A nanobody against a Streptomyces plastocyanin

The target, plastocyanin from Streptomyces (possibly one domain of the protein): MANLAISITLGGFSPAEAITSAGSVVTWTNKDDPAAQSTHTTTSDDGIWDSGPLNAGNAFTHPFPDPGDFPYHCAIHPIETGIVKVFFPSKD

The starting nanobody: QVQLQESGGGLVQPGGSLRLSCAASGSVSNIDSMGWYRQDPGKGRELVALIFSNGRINYAGSVKGRFTISRDNAKNTVYLEMSSLKPEDTAVYYCNAEVQISPNYAEEFWGQGTQVTVSS

Structure prediction before any mutation:
């Protein structure tokens, strides 16, 4: 199935509104310049996952087996928010 | 679907130089970033260098000043010029590309890896 990539920078999550199908995995990667030494998390608003601190170049992967809306944030920079929207995997 | 082909790895003595290439093919529109990560056996993946579509460049602290990444946009190819190589640079180097498929969906693609060995 699909492997959705989300980049984390000081500008937030990209894509901030991510859309994928059930059964997909999502990988978040901290894409900040390592010289800035910034750390982020991807932390479910509903307690479903928490990456813990991700230094520049580090990544976290989480599977989404079921449809739903999954809002989340950076626990270190709470203004950095996002949502993973997961729908049924059927295609044409 | 994007395919990444690395080349340029090999065996070199300490202090030597190598140039890695990574060519992207397939559905290559909207590549947001390209570059390299490296991995020793038994260790996790480590960032080496990334170049972004807006020209921004990230280097790991351990390679900054010794490695230079560049991109040929016409060929969708990135180059890593490695100089002053040290034994600790020994690893498999994996090409990575992140591609924006739509405003709400991006994917990462990985090459098969190329071995760089720095040894006397």

Residues are numbered sequentially along each chain, not by an antibody scheme. All structures here are computed, and the binding outcomes are likewise predictions with no affinity measurements behind them.

The site has two parts. One is the target's stretch from K31 to P34, where the nanobody's CDR2 lies: L50 and F52 rest against the lysine, R56 and N58 hydrogen bond to the backbone, and framework L47 covers target P34 and G57. The other consists of the strands carrying target L4, A5, S7, E17 and I19, met by CDR3. Its N104 and A106 pair backbone to backbone with target I19 and A5, while its E98 links the two parts by reaching both S7 and K31.

Each variant is built on, and compared with, the best design so far, called the template. Swaps are always in the nanobody, and the residues they touch are the target's.

The first swap is N104->H in CDR3, where the asparagine hydrogen bonds to the backbone of target E17 and both pairs with and lies against I19. Predicted binding is essentially unchanged, so the template stays. Histidine keeps these contacts and adds packing on E17. The swap is probably tolerated because the pairing with I19 uses main-chain atoms that both residues supply.

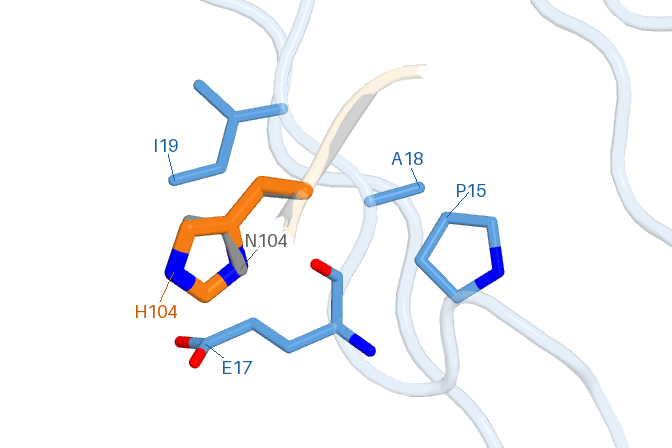
N104->H near target P15, E17, A18 and I19, with the old side chain in gray, the new one in orange and target residues in blue. Throughout, dashed lines are the polar contacts of just the one model drawn; the discussion ignores those that don't recur across predictions.

In CDR1, D32->N replaces a nanobody aspartate that has no lasting contact with the target. This variant outperforms the template in silico and takes its place. The asparagine makes no lasting contact either, although nanobody E108 gains a salt bridge to target K31. Removing a negative charge may act indirectly, but the contacts at the swapped position do not explain the gain.

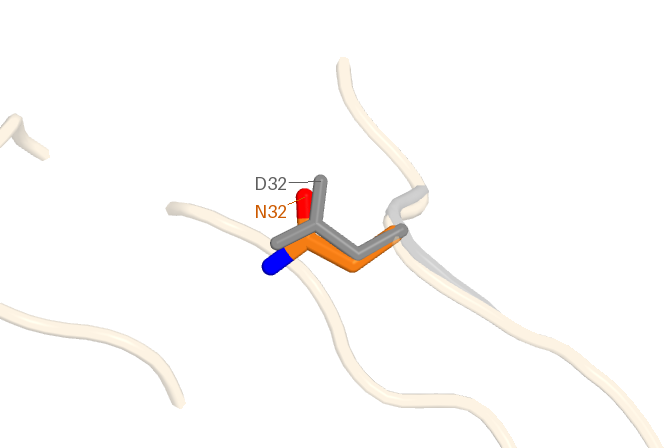
D32->N in the nanobody, with no target residue near enough to be drawn.

F52->I and E107->V come together, replacing the CDR2 ring that rests on target K31 and a CDR3 glutamate that grazes N3 and A5. Predicted binding is much weaker, and no reliable complex emerges. Isoleucine may be a poor substitute for a flat aromatic face beside the lysine, though the valine could share the blame.

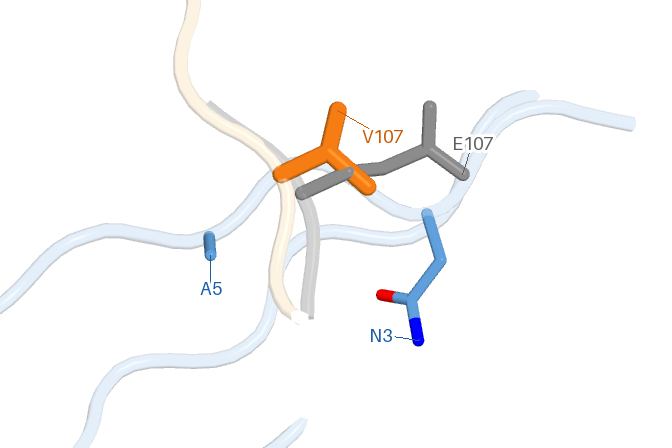
E107->V near target N3 and A5.

Another variant combines N58->M and Y59->W in CDR2 with Y105->V and A106->G in CDR3. N58 hydrogen bonds to the backbone of target K31 and D32 and lies against D33 and P34, Y59 brushes P34, Y105 rests on L4, and A106 pairs with A5. The set is predicted to be severely damaging, leaving the nanobody's placement uncertain. Methionine lacks the asparagine's amide and glycine could loosen the paired strand, but neither effect is isolated.

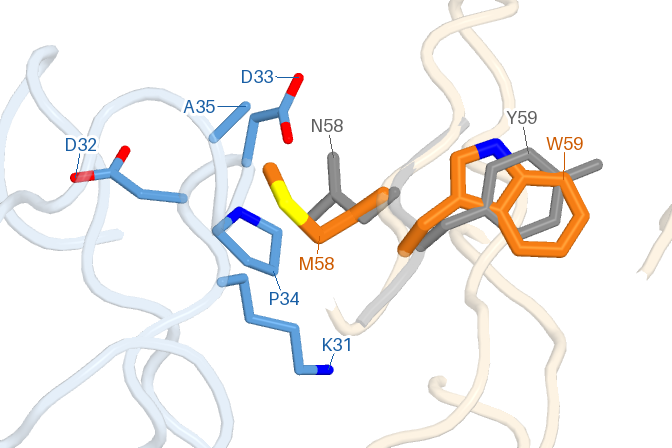
N58->M and Y59->W, laid onto the template's pose, near target K31, D32, D33, P34 and A35.

The pair L50->H and N58->G alters a CDR2 leucine that leans on target K31 and the asparagine that bonds to the backbone there. It underperforms badly in silico. Histidine still lies against K31, whereas glycine loses the hydrogen bonds and only skims target D33 and P34. That loss is the more visible explanation, although a more polar residue at 50 may also cost something.

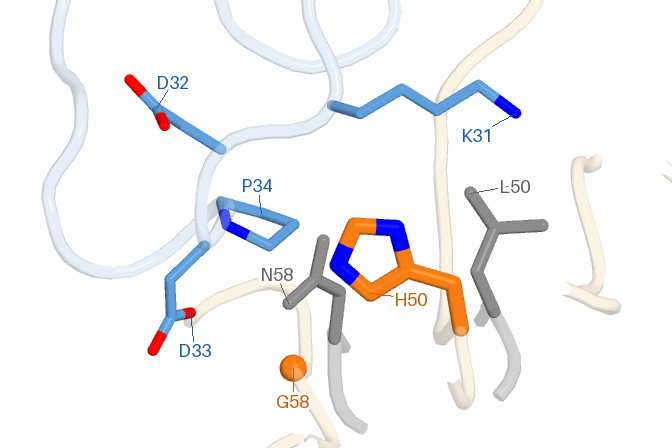
N58->G and L50->H beside target K31, D32, D33 and P34.

S33->T, N58->V, Y59->H and A106->P span all three CDRs. S33 grazes target K31 and Y59 grazes P34, while N58 and A106 hold the target's backbone at K31, D32 and A5. Binding is predicted to be far weaker. Threonine and histidine remain marginal, and proline keeps a backbone bond to A5 while adding packing on L4 and P15. Valine lies against target D33 but cannot hydrogen bond through its side chain, again suggesting that packing does not replace the amide at 58.

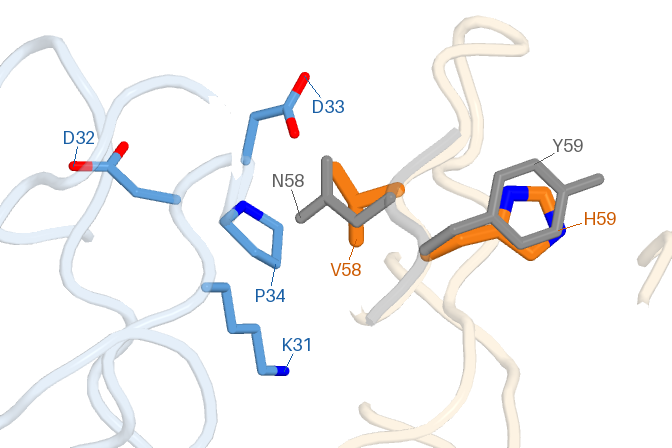
N58->V and Y59->H beside target K31, D32, D33 and P34.

With F52->E and N58->F, CDR2 exchanges both its ring on target K31 and its amide on the neighboring backbone. The combination is predicted to be very damaging and gives no dependable binding geometry. A glutamate might attract the lysine, but it likely covers the hydrocarbon stem less well, and phenylalanine cannot make the asparagine's bonds.

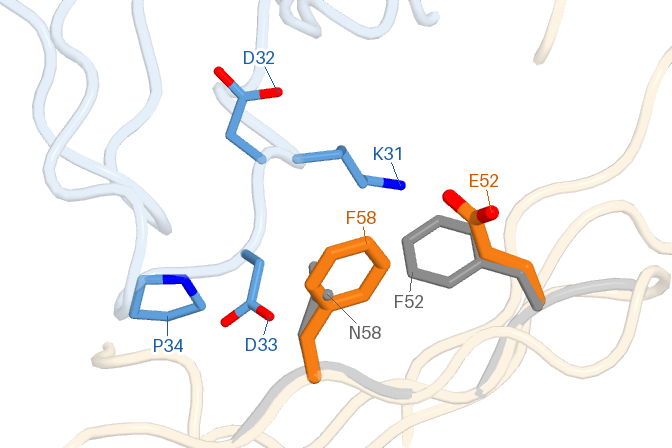
N58->F and F52->E, laid onto the template's pose, near target K31, D32, D33 and P34.

The single swap Y105->N replaces the CDR3 tyrosine that rests on target L4. In silico it underperforms the template by a wide margin. Asparagine still touches L4 and adds a hydrogen bond to the backbone of I19. In this template, the new bond apparently does not make up for the ring's broader nonpolar surface.

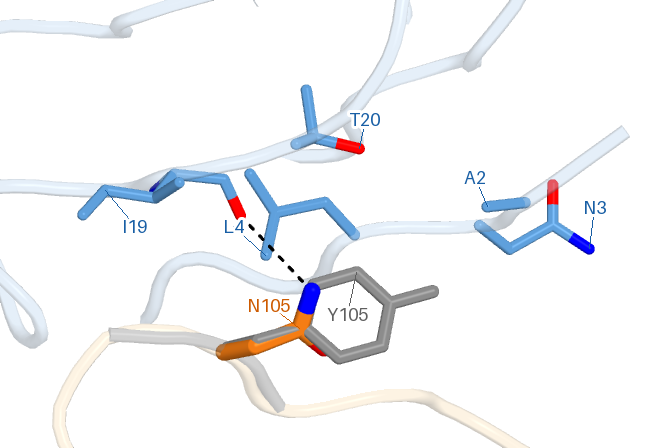
Y105->N among target A2, N3, L4, I19 and T20.

Y59->F, P103->T, Y105->G and E108->D are made together. Y59 and P103 lightly touch target P34 and P15, respectively; Y105 covers L4; and E108 lies against A5 and forms a salt bridge with K31. Predicted binding falls sharply, with no trustworthy structure for the complex. Glycine leaves no side chain to cover L4, and the shorter aspartate may not reach K31, but the individual costs are unknown.

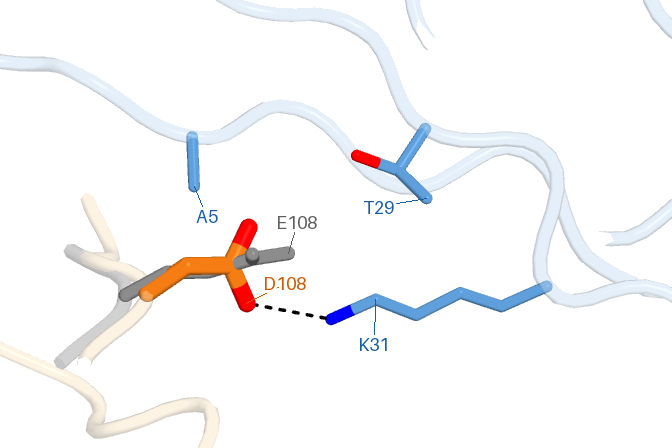
E108->D near target A5, T29 and K31.

S33->Y and A106->W put aromatic rings in place of the serine at the fringe of target K31 and the alanine paired with A5. These swaps are predicted to be strongly damaging, and the nanobody finds no well-defined position. Crowding at either site is a plausible cause.

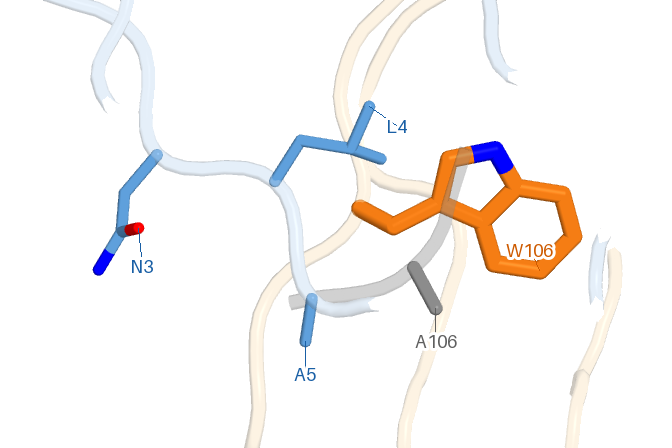
A106->W near target N3, L4 and A5.

The next variant joins S33->D with N104->H, Y105->N and A106->N. The serine only skims target K31, while the CDR3 residues hold E17 and I19, L4, and A5, in that order. Predicted binding is stronger, and this becomes the template, with all four swaps added to D32->N. The new aspartate lies against K31 and forms a salt bridge, while nanobody E108 loses its own. H104 and N105 make the contacts they made singly, N106 keeps the backbone pairing, and both N106 and nanobody E98 now press on A5.

Alone, N104->H is neutral and Y105->N is very damaging in the predictions. The gain therefore probably involves S33->D, A106->N or cooperation among the swaps, and the cost of a swap evidently depends on its surroundings.

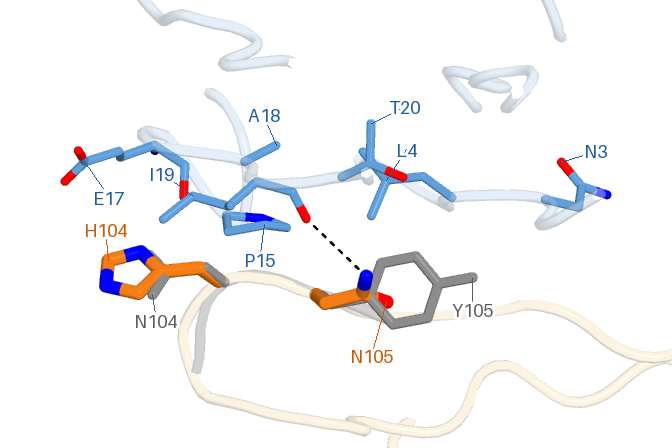
N104->H and Y105->N among target N3, L4, P15, E17, A18, I19 and T20.

E107->L changes the CDR3 glutamate that now brushes target A2, N3 and A5. It is predicted to be tolerated without a clear benefit, and is not kept. Leucine settles against A2, and nanobody E108 gains a backbone pairing with N3. The charge at 107 seems dispensable, but these added contacts do not by themselves improve the result.

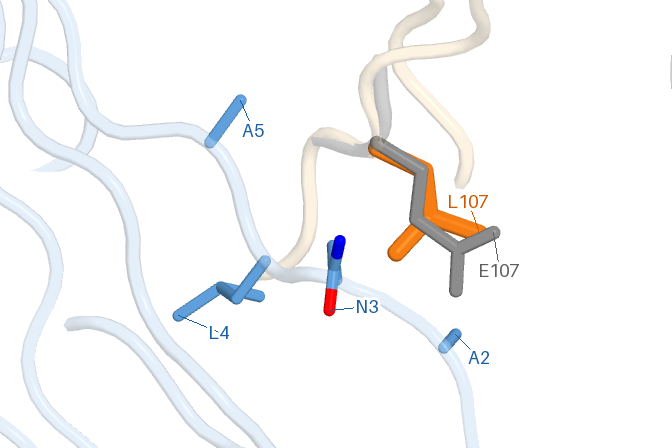
E107->L beside target A2, N3, L4 and A5.

N58->A, E98->Q, H104->E and E108->L form one variant. N58 bonds to the backbone of target K31 and D32; E98 touches A5, hydrogen bonds to S7 and forms a salt bridge with K31; H104 holds E17 and I19; and E108 lies against A5. The variant underperforms severely in silico, without a credible bound arrangement. It removes the amide at 58 and the charge at 98, and may put an acid near target E17, any of which could contribute.

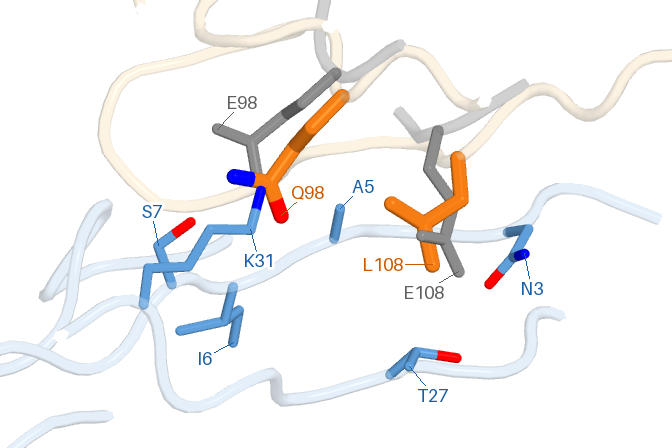
E98->Q and E108->L, laid onto the template's pose, near target N3, A5, I6, S7, T27 and K31.

D33->W, F52->E, R56->E and N58->F all concern nanobody residues around target K31, which supply a salt bridge, aromatic packing and, at 56 and 58, hydrogen bonds to the backbone. Predicted binding is far weaker, and the complex cannot be modelled with confidence. The new glutamates apparently cannot compensate, perhaps because the lysine sits beside the target's own acidic D32 and D33.

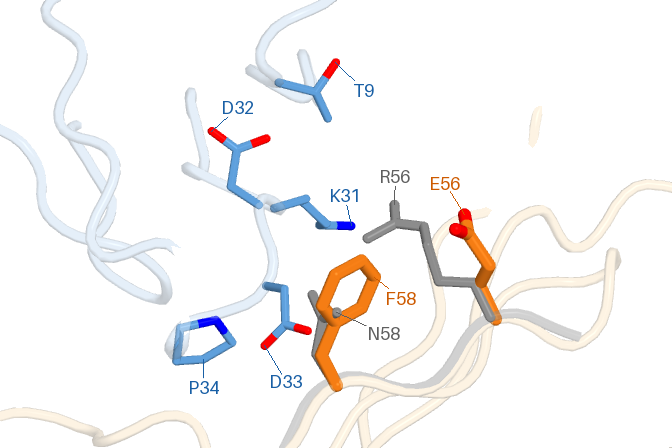
N58->F and R56->E, laid onto the template's pose, near target T9, K31, D32, D33 and P34.

P103->I replaces a CDR3 proline in glancing contact with target P15. Predicted binding holds about level, and the template is retained. Isoleucine touches P15 just as lightly, suggesting that this peripheral position does not need proline's rigidity.

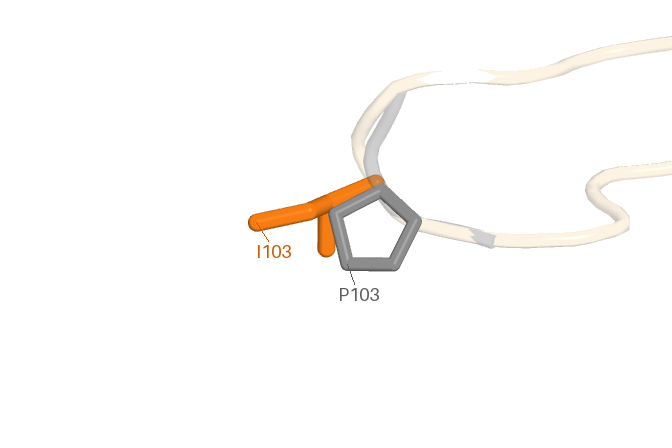
P103->I, with no target residue near enough to be drawn.

E98->Y acts alone on the CDR3 glutamate that contacts target A5, S7 and K31. The swap is predicted to be highly damaging, and no convincing complex results. Tyrosine has no negative charge for the lysine and needs more room, so lost pairing, crowding or both may be responsible.

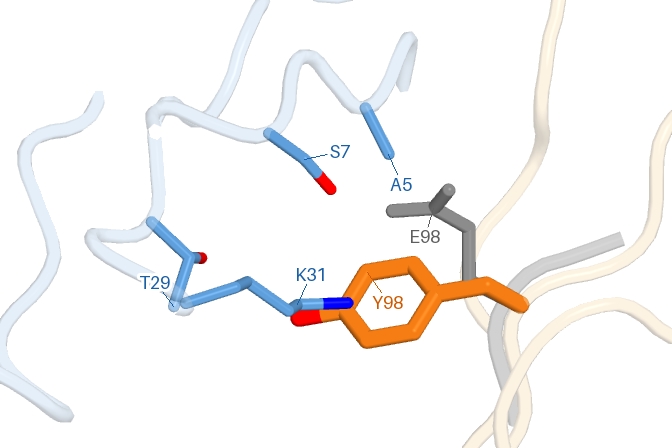
E98->Y, laid onto the template's pose, near target A5, S7, T29 and K31.

P103->I and E107->L are then combined, replacing the proline that skims target P15 and the glutamate that skims A2, N3 and A5. The pair is predicted to be advantageous and becomes the template, although each swap alone makes little difference. I103 remains peripheral, L107 and nanobody F109 lie against A2, and E108 pairs with the backbone of N3 and hydrogen bonds to T27. Meanwhile R56 loses its bond to K31 and N105 leaves L4. Together the swaps may seat CDR3 better along the start of the target chain.

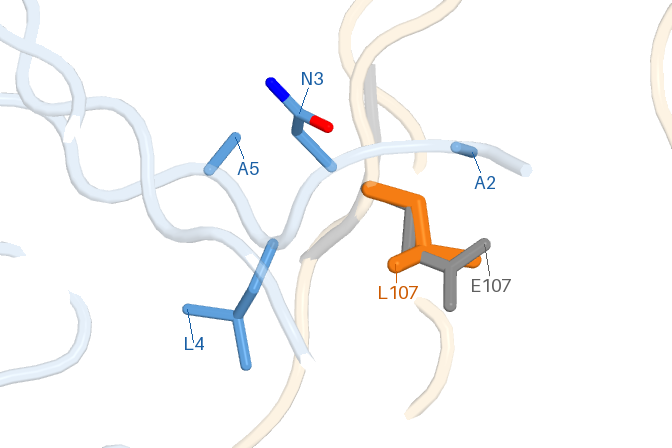
E107->L beside target A2, N3, L4 and A5.

This is the best design overall. It carries D32->N, S33->D, P103->I, N104->H, Y105->N, A106->N and E107->L, has a confidently modelled interface, and far outperforms the starting nanobody in silico.

Its sequence is: QVQLQESGGGLVQPGGSLRLSCAASGSVSNINDMGWYRQDPGKGRELVALIFSNGRINYAGSVKGRFTISRDNAKNTVYLEMSSLKPEDTAVYYCNAEVQISIHNNLEFWGQGTQVTVSS

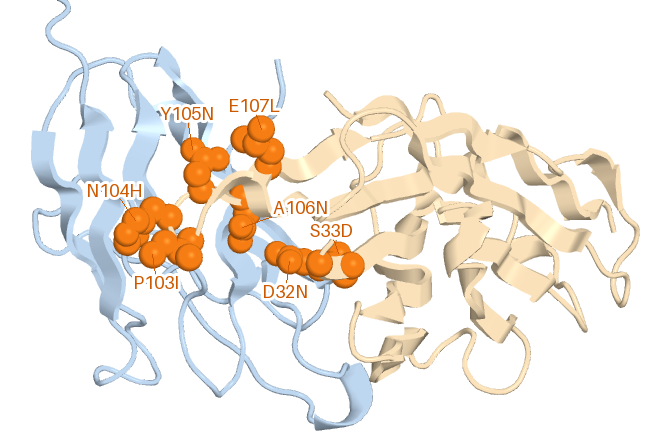
The whole final complex, with the target in pale blue, the nanobody in pale orange and side chains that differ from the start as orange spheres.

The predictions favor a binder that surrounds target K31 with both charge and nonpolar surface: acids at nanobody 98 and 33, with L50 and F52 against the side chain. Asparagine at 58 suits the adjoining backbone, and L47 covers target P34. Every variant that replaces N58 or F52 has much weaker predicted binding, though each includes other swaps. Position 32, outside the interface, does better as asparagine than aspartate.

Along the target's strands, the predictions favor backbone pairing from nanobody 104, 106 and 108 to target I19, A5 and N3. Position 104 accepts asparagine or histidine, and nonpolar isoleucine at 103 and leucine at 107 help as a pair. Asparagine at 105 succeeds only alongside the swaps at 33, 104 and 106. The changes to avoid are tyrosine at 98, loss of the amide at 58 and, with less certainty about which swap is responsible, bulky rings at 33 or 106.